Substitutions in a minibinder against a Bacillaceae transposase family protein

Target sequence: MTENELLQMALNLGSGWKVDYVEFNPNEKKLHIFISTVKGSTFECPTCGNQAPIYDHGRERIWRHLNFFQFETYIHGRLPRTYCSQCNGSPKTIRPNWAIERSGFSV

Starting minibinder, 93 residues: QRYLDLILSLFPEGSPEERKLDAKHNLDLLESAAGKKVFLFFLKKYEGLDATIIVTEKSKNTVEIIIEVDGKKIIIIFDKKKGKYVDYSIEEN

In silico complex, binder last:
Amino acid sequence: MTENELLQMALNLGSGWKVDYVEFNPNEKKLHIFISTVKGSTFECPTCGNQAPIYDHGRERIWRHLNFFQFETYIHGRLPRTYCSQCNGSPKTIRPNWAIERSGFSV
Amino acid sequence: QRYLDLILSLFPEGSPEERKLDAKHNLDLLESAAGKKVFLFFLKKYEGLDATIIVTEKSKNTVEIIIEVDGKKIIIIFDKKKGKYVDYSIEEN
């Protein structure tokens, strides 16, 4: 089993996300995990909860995640915005369950 | 001997609130099959340690973690409510 496959399972990202690449620095005890959205995926509209297609992606961001054991863990990715035709509103950024900021401490 | 310090540092006693969150996250990982595999994979590949791990819920708030490594059995008692370990012991195999 590869590092990507193990971390994908352990992160529990959800069906719309995948681990593309893992960069591991054992000397610094740092783990960098690069994720992206799965092409063609839908995500919950933040307003109504209905599944909505991806409108676009924001900029590359880095989240300081909770440690994986001894490793300081960083998630790299871009949050999609959804456009829900039923809400008739502007595109909205999703709220992923895995985006925990260590210093800010969010769910 | 240094691996003992490493293992205990994953479950700090009386540490800052952020370290309690890391300890809780590490426990959640070790309670899962995928998380155990990640832990053992990292220990073997990056620390050179062959280990086994058993995690047993002793009560609603108490988890026993048994790690066998280097001819030793390390037993950690983790308090889920406090978010930290509260006892440990080492047994020679």
């Amino acid at each position: 089993m590869t590092e990507n496959e193990l971390l994908q399972m352990a992160l529990n990202l959800g069906s719309g996300w995948k681990v593309d690449y893992v960069e591991f620095n054992p000397n610094e005890k740092k783990l960098h995990i690069f994720i992206s959205t799965v092409k063609g995926s839908t995500f919950e509209c933040p307003t109504c909860g209905n599944q909505a297609p991806i409108y676009d992606h924001g900029r590359e961001r880095i989240w300081r995640h909770l440690n994986f054991f001894q490793f300081e863990t960083y998630i790299h990715g871009r949050l999609p915005r959804t456009y829900c035709s039923q809400c008739n509103g502007s595109p909205k950024t999703i709220r992923p369950n895995w985006a925990i900021e260590r210093s800010g401490f969010s769910v | 001997q240094r691996y003992l310090d490493l293992i205990l540092s994953l479950f700090p006693e009386g540490s800052p609130e952020e370290r309690k969150l890391d300890a809780k996250h590490n426990l959640d990982l070790l309670e899962s099959a995928a998380g155990k595999k990640v832990f053992l994979f990292f220990l073997k590949k990056y620390e050179g340690l062959d280990a086994t791990i058993i995690v047993t819920e002793k009560s609603k708030n108490t988890v026993e973690i048994i790690i066998e490594v280097d001819g030793k059995k390390i037993i950690i008692i983790f308090d889920k409510k406090k978010g930290k370990y509260v006892d440990y012991s080492i047994e020679e195999n």

The site on the target, a transposase family protein from Bacillaceae, centred on a loop carrying L66, N67, F68, F69, Q70 and F71. The starting binder set its second helix along this loop, with hydrogen bonds to the backbone and nonpolar contacts to the side chains. Its first helix met target F69 and Q70, while its third reached from the loop to target F24 and a helical patch of E3, L6 and M9.

All structures and binding outcomes here were computed predictions, and none was measured in an experiment. Each variant was made from the best design so far, the incumbent, and compared with it.

The first variant changed L to I at position 21, in the second helix, where the leucine only grazed target L66. The substitution was predicted to be harmful and was dropped. The variant could not be placed on the target with confidence. Isoleucine branches next to the backbone and suits helices less well than leucine, which may have disturbed this part of the binding face.

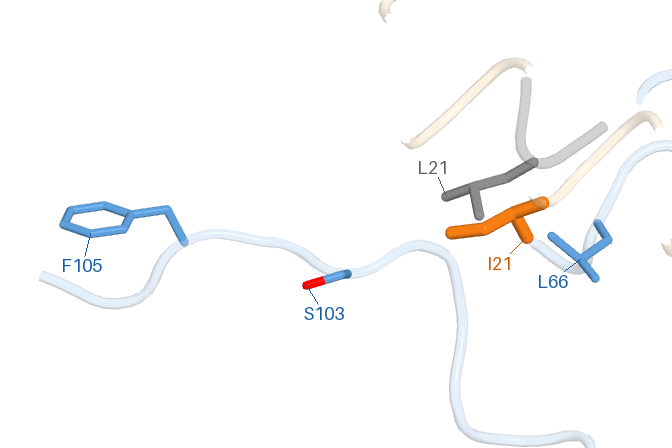
L to I at position 21, with the old side chain in gray, the new one in orange and target L66, S103 and F105 in blue. In every panel, a dashed line is a polar contact in that particular model; only those that persist from model to model count as bonds in the text.

In the first helix, L to Y at position 6 replaced a binder leucine that rested against target Q70. This was predicted to be harmless but no improvement, so the incumbent stayed. The tyrosine kept the contact and added a hydrogen bond to Q70. That bond may have been worth little because both partners could also bond to water.

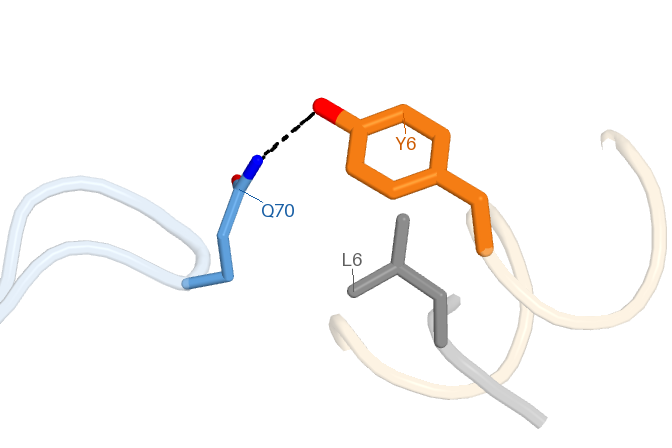
L to Y at position 6, beside target Q70.

The next variant put L to W at position 21, again replacing the leucine at the edge of target L66. It was expected to be a weaker binder and was set aside. No reliable bound arrangement emerged. Since both an isomer of leucine and a much larger ring fared poorly, the position seemed more sensitive to shape than its light contact suggested.

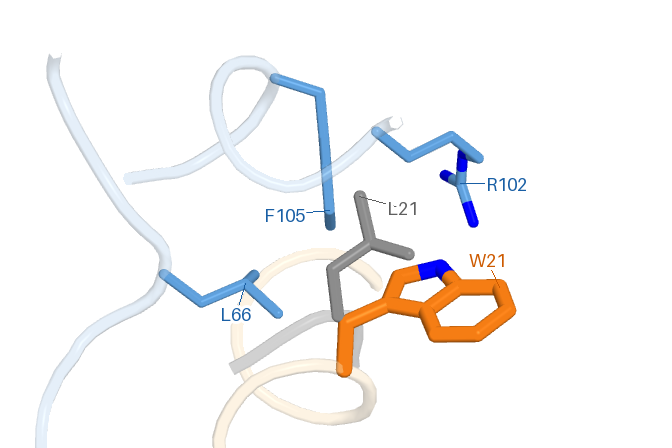
L to W at position 21, with target L66, R102 and F105.

With L to I at position 6, the binder leucine against target Q70 was exchanged for its isomer. The substitution was predicted to be helpful, and this variant became the incumbent. I6 had no persistent contact with the target, so the contacts did not explain the gain. Taken with the tyrosine result, this suggested that touching Q70 from here mattered little.

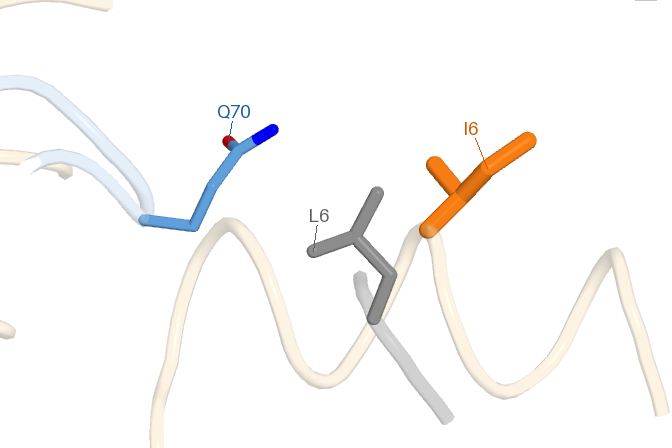
L to I at position 6, shown with target Q70.

D to N at position 22 removed a charge from the second helix. The aspartate had lain against target N67, hydrogen bonded to its backbone and side chain, and formed a salt bridge with target R102. A weaker binder was expected, and the incumbent was retained. N22 still touched N67 and bonded to its backbone, but the side chain bond and salt bridge were gone, a plausible cost of trading a carboxylate for a neutral amide in this background.

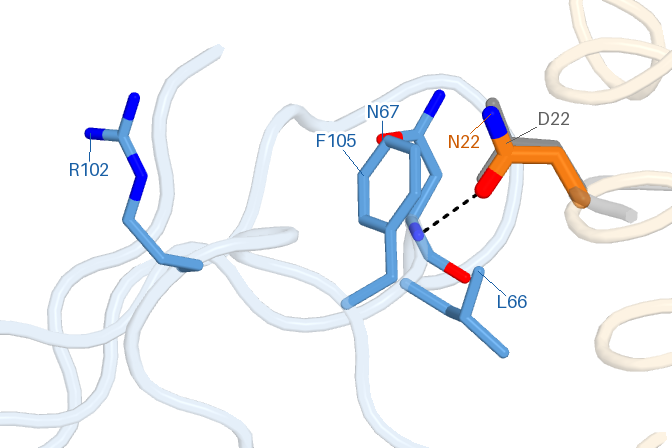
D to N at position 22, among target L66, N67, R102 and F105.

On the fourth strand, V to L at position 86 altered a residue with no lasting target contact. It was predicted to be harmful and was not kept. The leucine made no lasting contact either. Valine generally suits strands better, so the cost may have arisen within the binder's own fold.

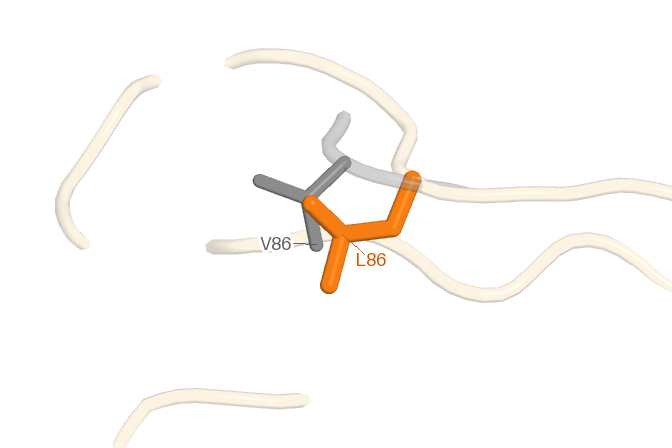
V to L at position 86, with no target residue near enough to draw.

One variant combined L to S at position 21, D to Y at position 22 and F to S at position 41. Binder L21 had brushed target L66, D22 had held target N67 and R102, and F41, in the third helix, had covered target E3 and L6. The result was expected to be a much weaker binder and was discarded. Its placement on the target was uncertain. Removing polar and nonpolar contacts from two helices was probably too much, though no single substitution could be blamed.

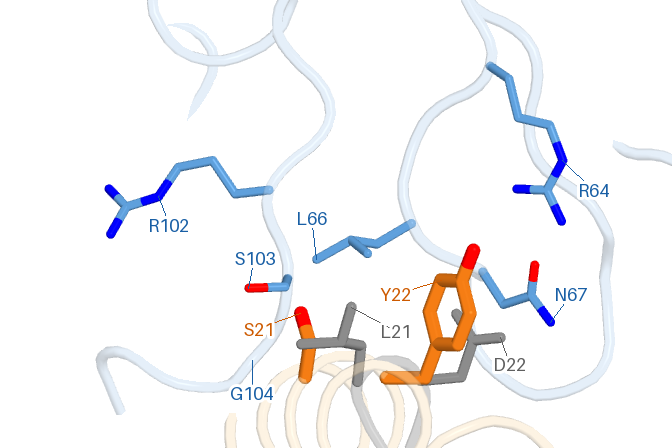
D to Y at position 22 and L to S at position 21, with target R64, L66, N67, R102, S103 and G104.

L to V at position 27 shortened a residue of the second helix that did not consistently touch the target. This was predicted to be harmful, and the leucine stayed. Valine also lacked a target partner, leaving poorer helix formation or looser internal packing as possible causes.

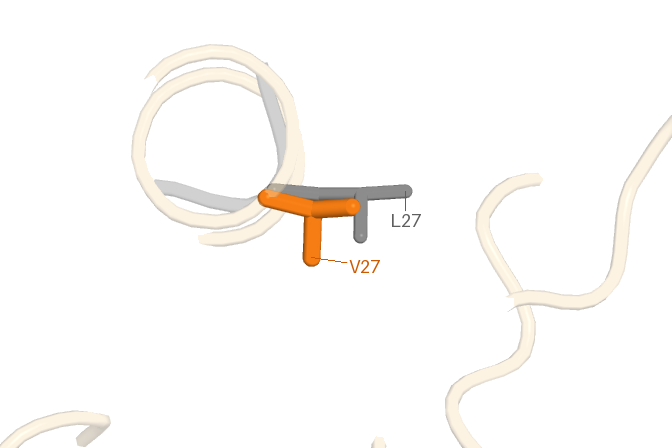
L to V at position 27, with no target residue within drawing range.

Next came L to K at position 8, D to N at position 22 and Y to S at position 46. Binder L8, in the first helix, had no regular target contact, while D22 engaged target N67 and R102. Y46, in the third helix, hydrogen bonded to target E3 and leaned on target F24. Together the substitutions were predicted to be helpful, and all three entered the incumbent.

K8 stayed off the interface, N22 kept only its packing and backbone bond with target N67, and S46 just skimmed target P26. Binder P12 gained contact with target F69 and Q70, while binder K45 lost its salt bridge to target E3. Since N22 alone had been unfavorable, the gain presumably came from position 8, position 46 or the combination.

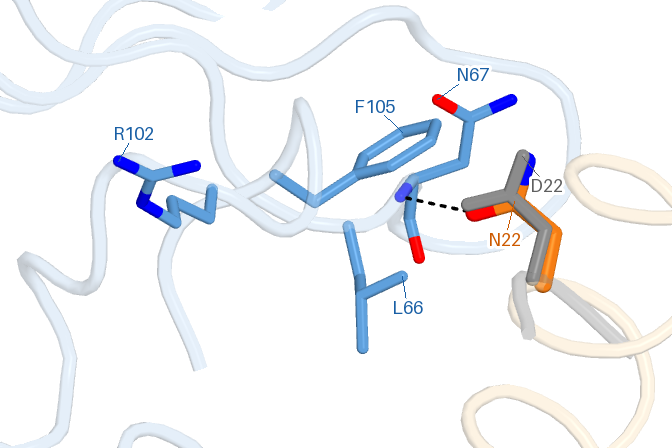
D to N at position 22, drawn with target L66, N67, R102 and F105.

Another variant carried N to G at position 22, H to S at position 25 and F to P at position 41. Binder N22 and H25 both bonded to the backbone of target N67, H25 also lay against target L66 and F68, and F41 now touched target E3. The set was predicted to be very harmful and was rejected. No dependable complex was obtained. Glycine and proline both tend to destabilize helices, so damage to the fold may have compounded the removal of side chains that held the loop.

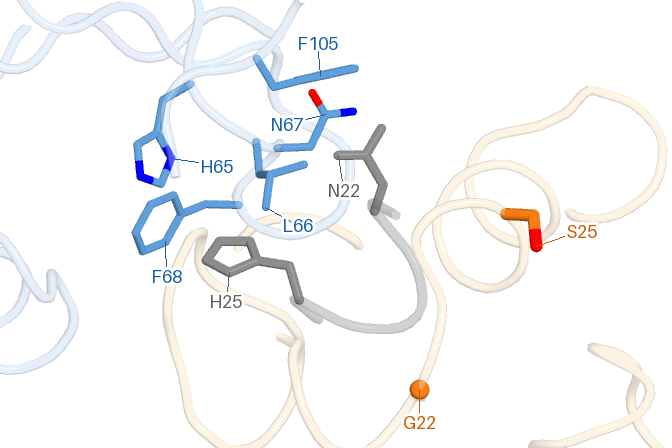
H to S at position 25 and N to G at position 22, overlaid on the incumbent's pose with target H65, L66, N67, F68 and F105.

L to A at position 29 trimmed a side chain of the second helix that sat against target F68 and F69. The variant was expected to be a far weaker binder and was not carried forward. Alanine scarcely reached F69, and binder P12 lost target Q70. So large an effect from one substitution suggested that covering the two aromatic rings with nonpolar bulk was central to the interface.

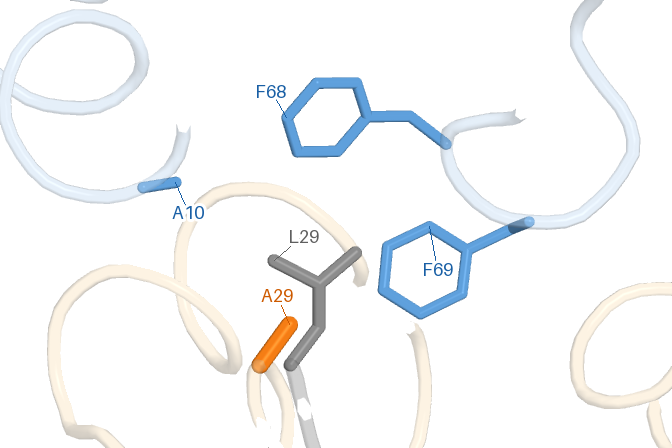
L to A at position 29, with target A10, F68 and F69.

F to M at position 41 replaced the ring that lay against target E3. A stronger binder was expected, and it became the incumbent. Methionine touched both E3 and L6 of the target. Its flexible, nonpolar chain probably fitted this helical surface more easily than a rigid ring did.

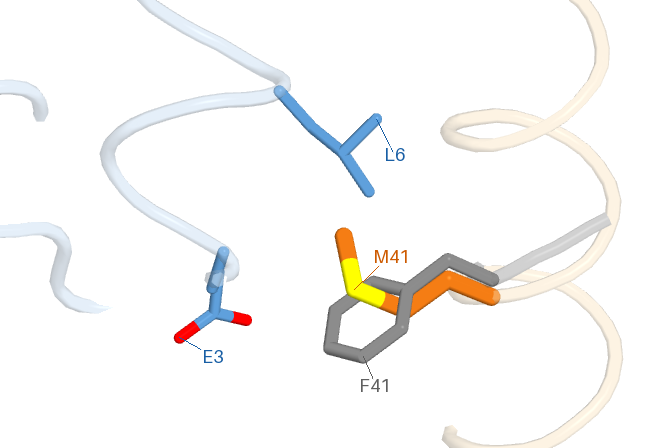
F to M at position 41, beside target E3 and L6.

The following variant joined P to L at position 12, N to Q at position 26 and L to I at position 29. Binder P12, in a loop, lightly touched target N67 and F69. In the second helix, N26 lay against F69 and bonded to its backbone, and L29 covered F68 and F69. The combination was predicted to be strongly harmful, leaving the incumbent in place.

L12 had no stable target contact, Q26 touched F69 without the hydrogen bond, and I29 still met both rings. Binder S9 lost its contact and backbone bond with target Q70, and H25 lost target F68, although binder L10, F11 and V38 gained contacts along the loop. The added packing apparently could not replace the backbone bonds, but the three effects were not separated.

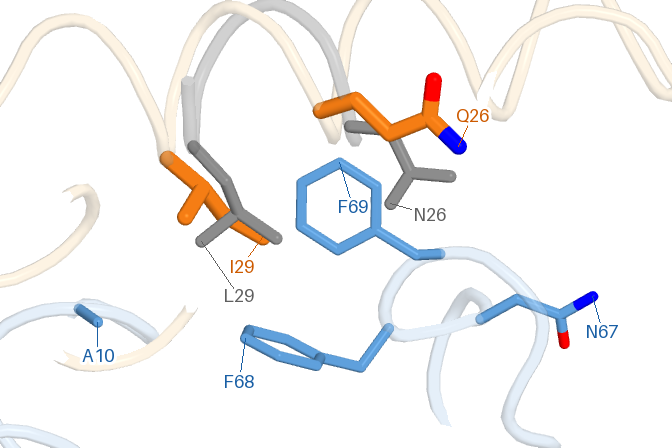
L to I at position 29 and N to Q at position 26, with target A10, N67, F68 and F69.

E to K at position 31 reversed a charge in the second helix, at a residue with no consistent target partner. It was predicted to be harmful and was dropped. Lysine found no partner either, while binder F42 gained target F69 and M41 lost target L6. A small shift of the third helix may have been responsible.

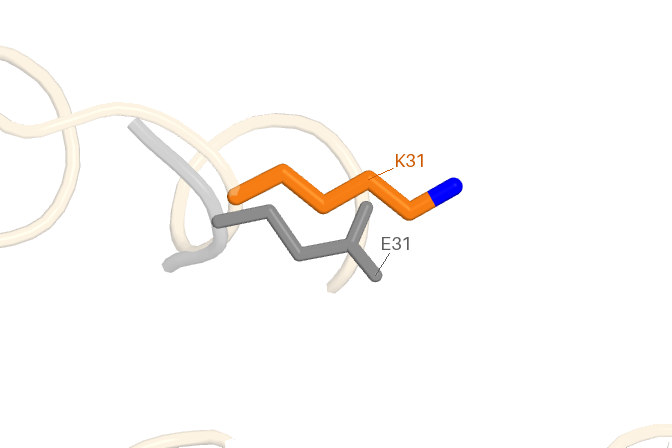
E to K at position 31, with no target residue close enough to show.

In the third helix, E to L at position 47 replaced a glutamate that had paired with target K29 at the start but had no firm contact in the incumbent. This variant was expected to be a weaker binder and was also set aside. Leucine stayed clear of the target, and again binder F42 gained target F69 as M41 lost target L6. Any effect on the interface was probably indirect.

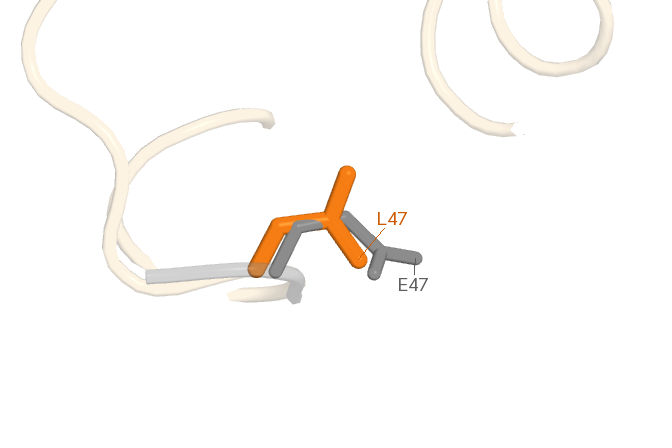
E to L at position 47, with the target too distant to draw.

S to T at position 9, N to I at position 22 and F to I at position 39 were made together. Binder S9, in the first helix, touched target Q70 and shared a backbone hydrogen bond with it. N22 bonded to the backbone of target N67, and F39, in the third helix, met target F69. A much weaker binder was expected, and none of the three was kept.

T9 touched F69 and Q70 without the bond, and neither isoleucine held a target contact. Binder N26 and L29 both lost F69, while binder L21, V38 and M41 gained target L66, A10 and L7, respectively. The hold on the loop seemed to have loosened, with the share of each substitution unknown.

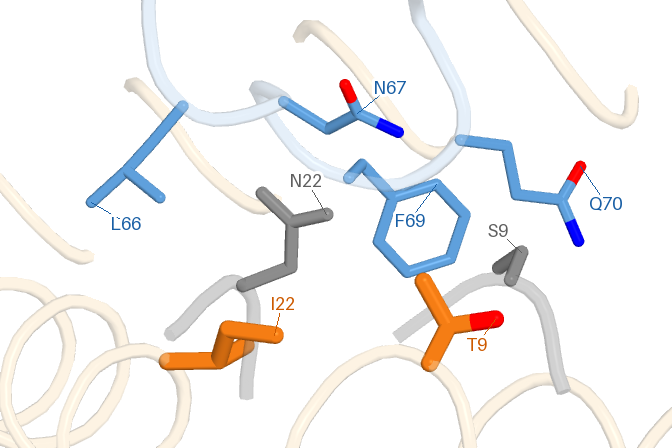
S to T at position 9 and N to I at position 22, with target L66, N67, F69 and Q70.

On the first strand, I to S at position 54 changed a residue outside the interface. It was predicted to be harmless, with no clear gain, so the incumbent stood. Serine likewise made no sustained target contact, which fitted the unchanged outcome.

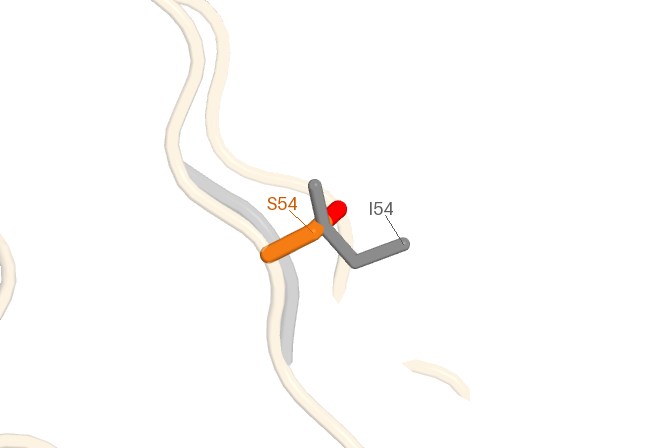
I to S at position 54, with no target residue near enough to appear.

The best design carried L to I at position 6, L to K at position 8, D to N at position 22, F to M at position 41 and Y to S at position 46. It was expected to be a far stronger binder than the start, and its interface was modelled with confidence.

Final sequence: QRYLDIIKSLFPEGSPEERKLNAKHNLDLLESAAGKKVFLMFLKKSEGLDATIIVTEKSKNTVEIIIEVDGKKIIIIFDKKKGKYVDYSIEEN

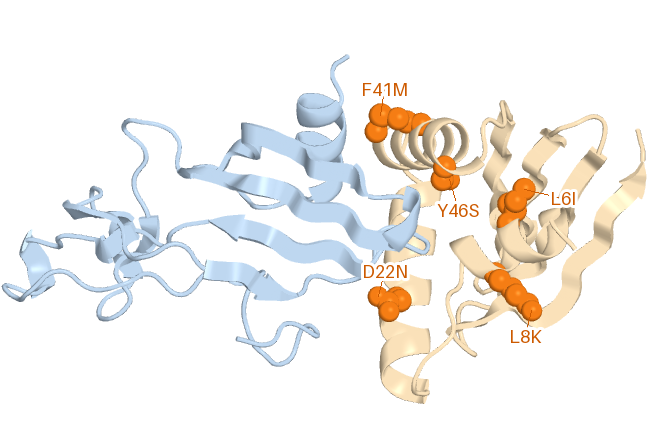
The whole final complex, with the target in pale blue, the binder in pale orange and side chains that differ from the start as orange spheres.

The predictions favored a binder that hydrogen bonded to the target loop's backbone while covering its aromatic rings. Binder N22 and H25 bonded to target N67, N26 to target F69 and S9 to target Q70, and aspartate was preferred at position 22 in the only isolated comparison. Position 29 needed nonpolar bulk against target F68 and F69, with binder L10, L30, V38 and F39 also surrounding F69. On the third helix, flexible M41 suited target E3 and L6, aromatic F42 met target F24, L31 and F71, and K45 again paired with E3, though positions 42 and 45 were never varied.

The predictions also favored isoleucine at binder position 6 and keeping L21, L27, E31, E47 and V86, despite their little or no target contact. They argued most strongly against shrinking L29 to alanine, and against combined substitutions that stripped the hydrogen bonds to the loop or put glycine and proline into the binding helices.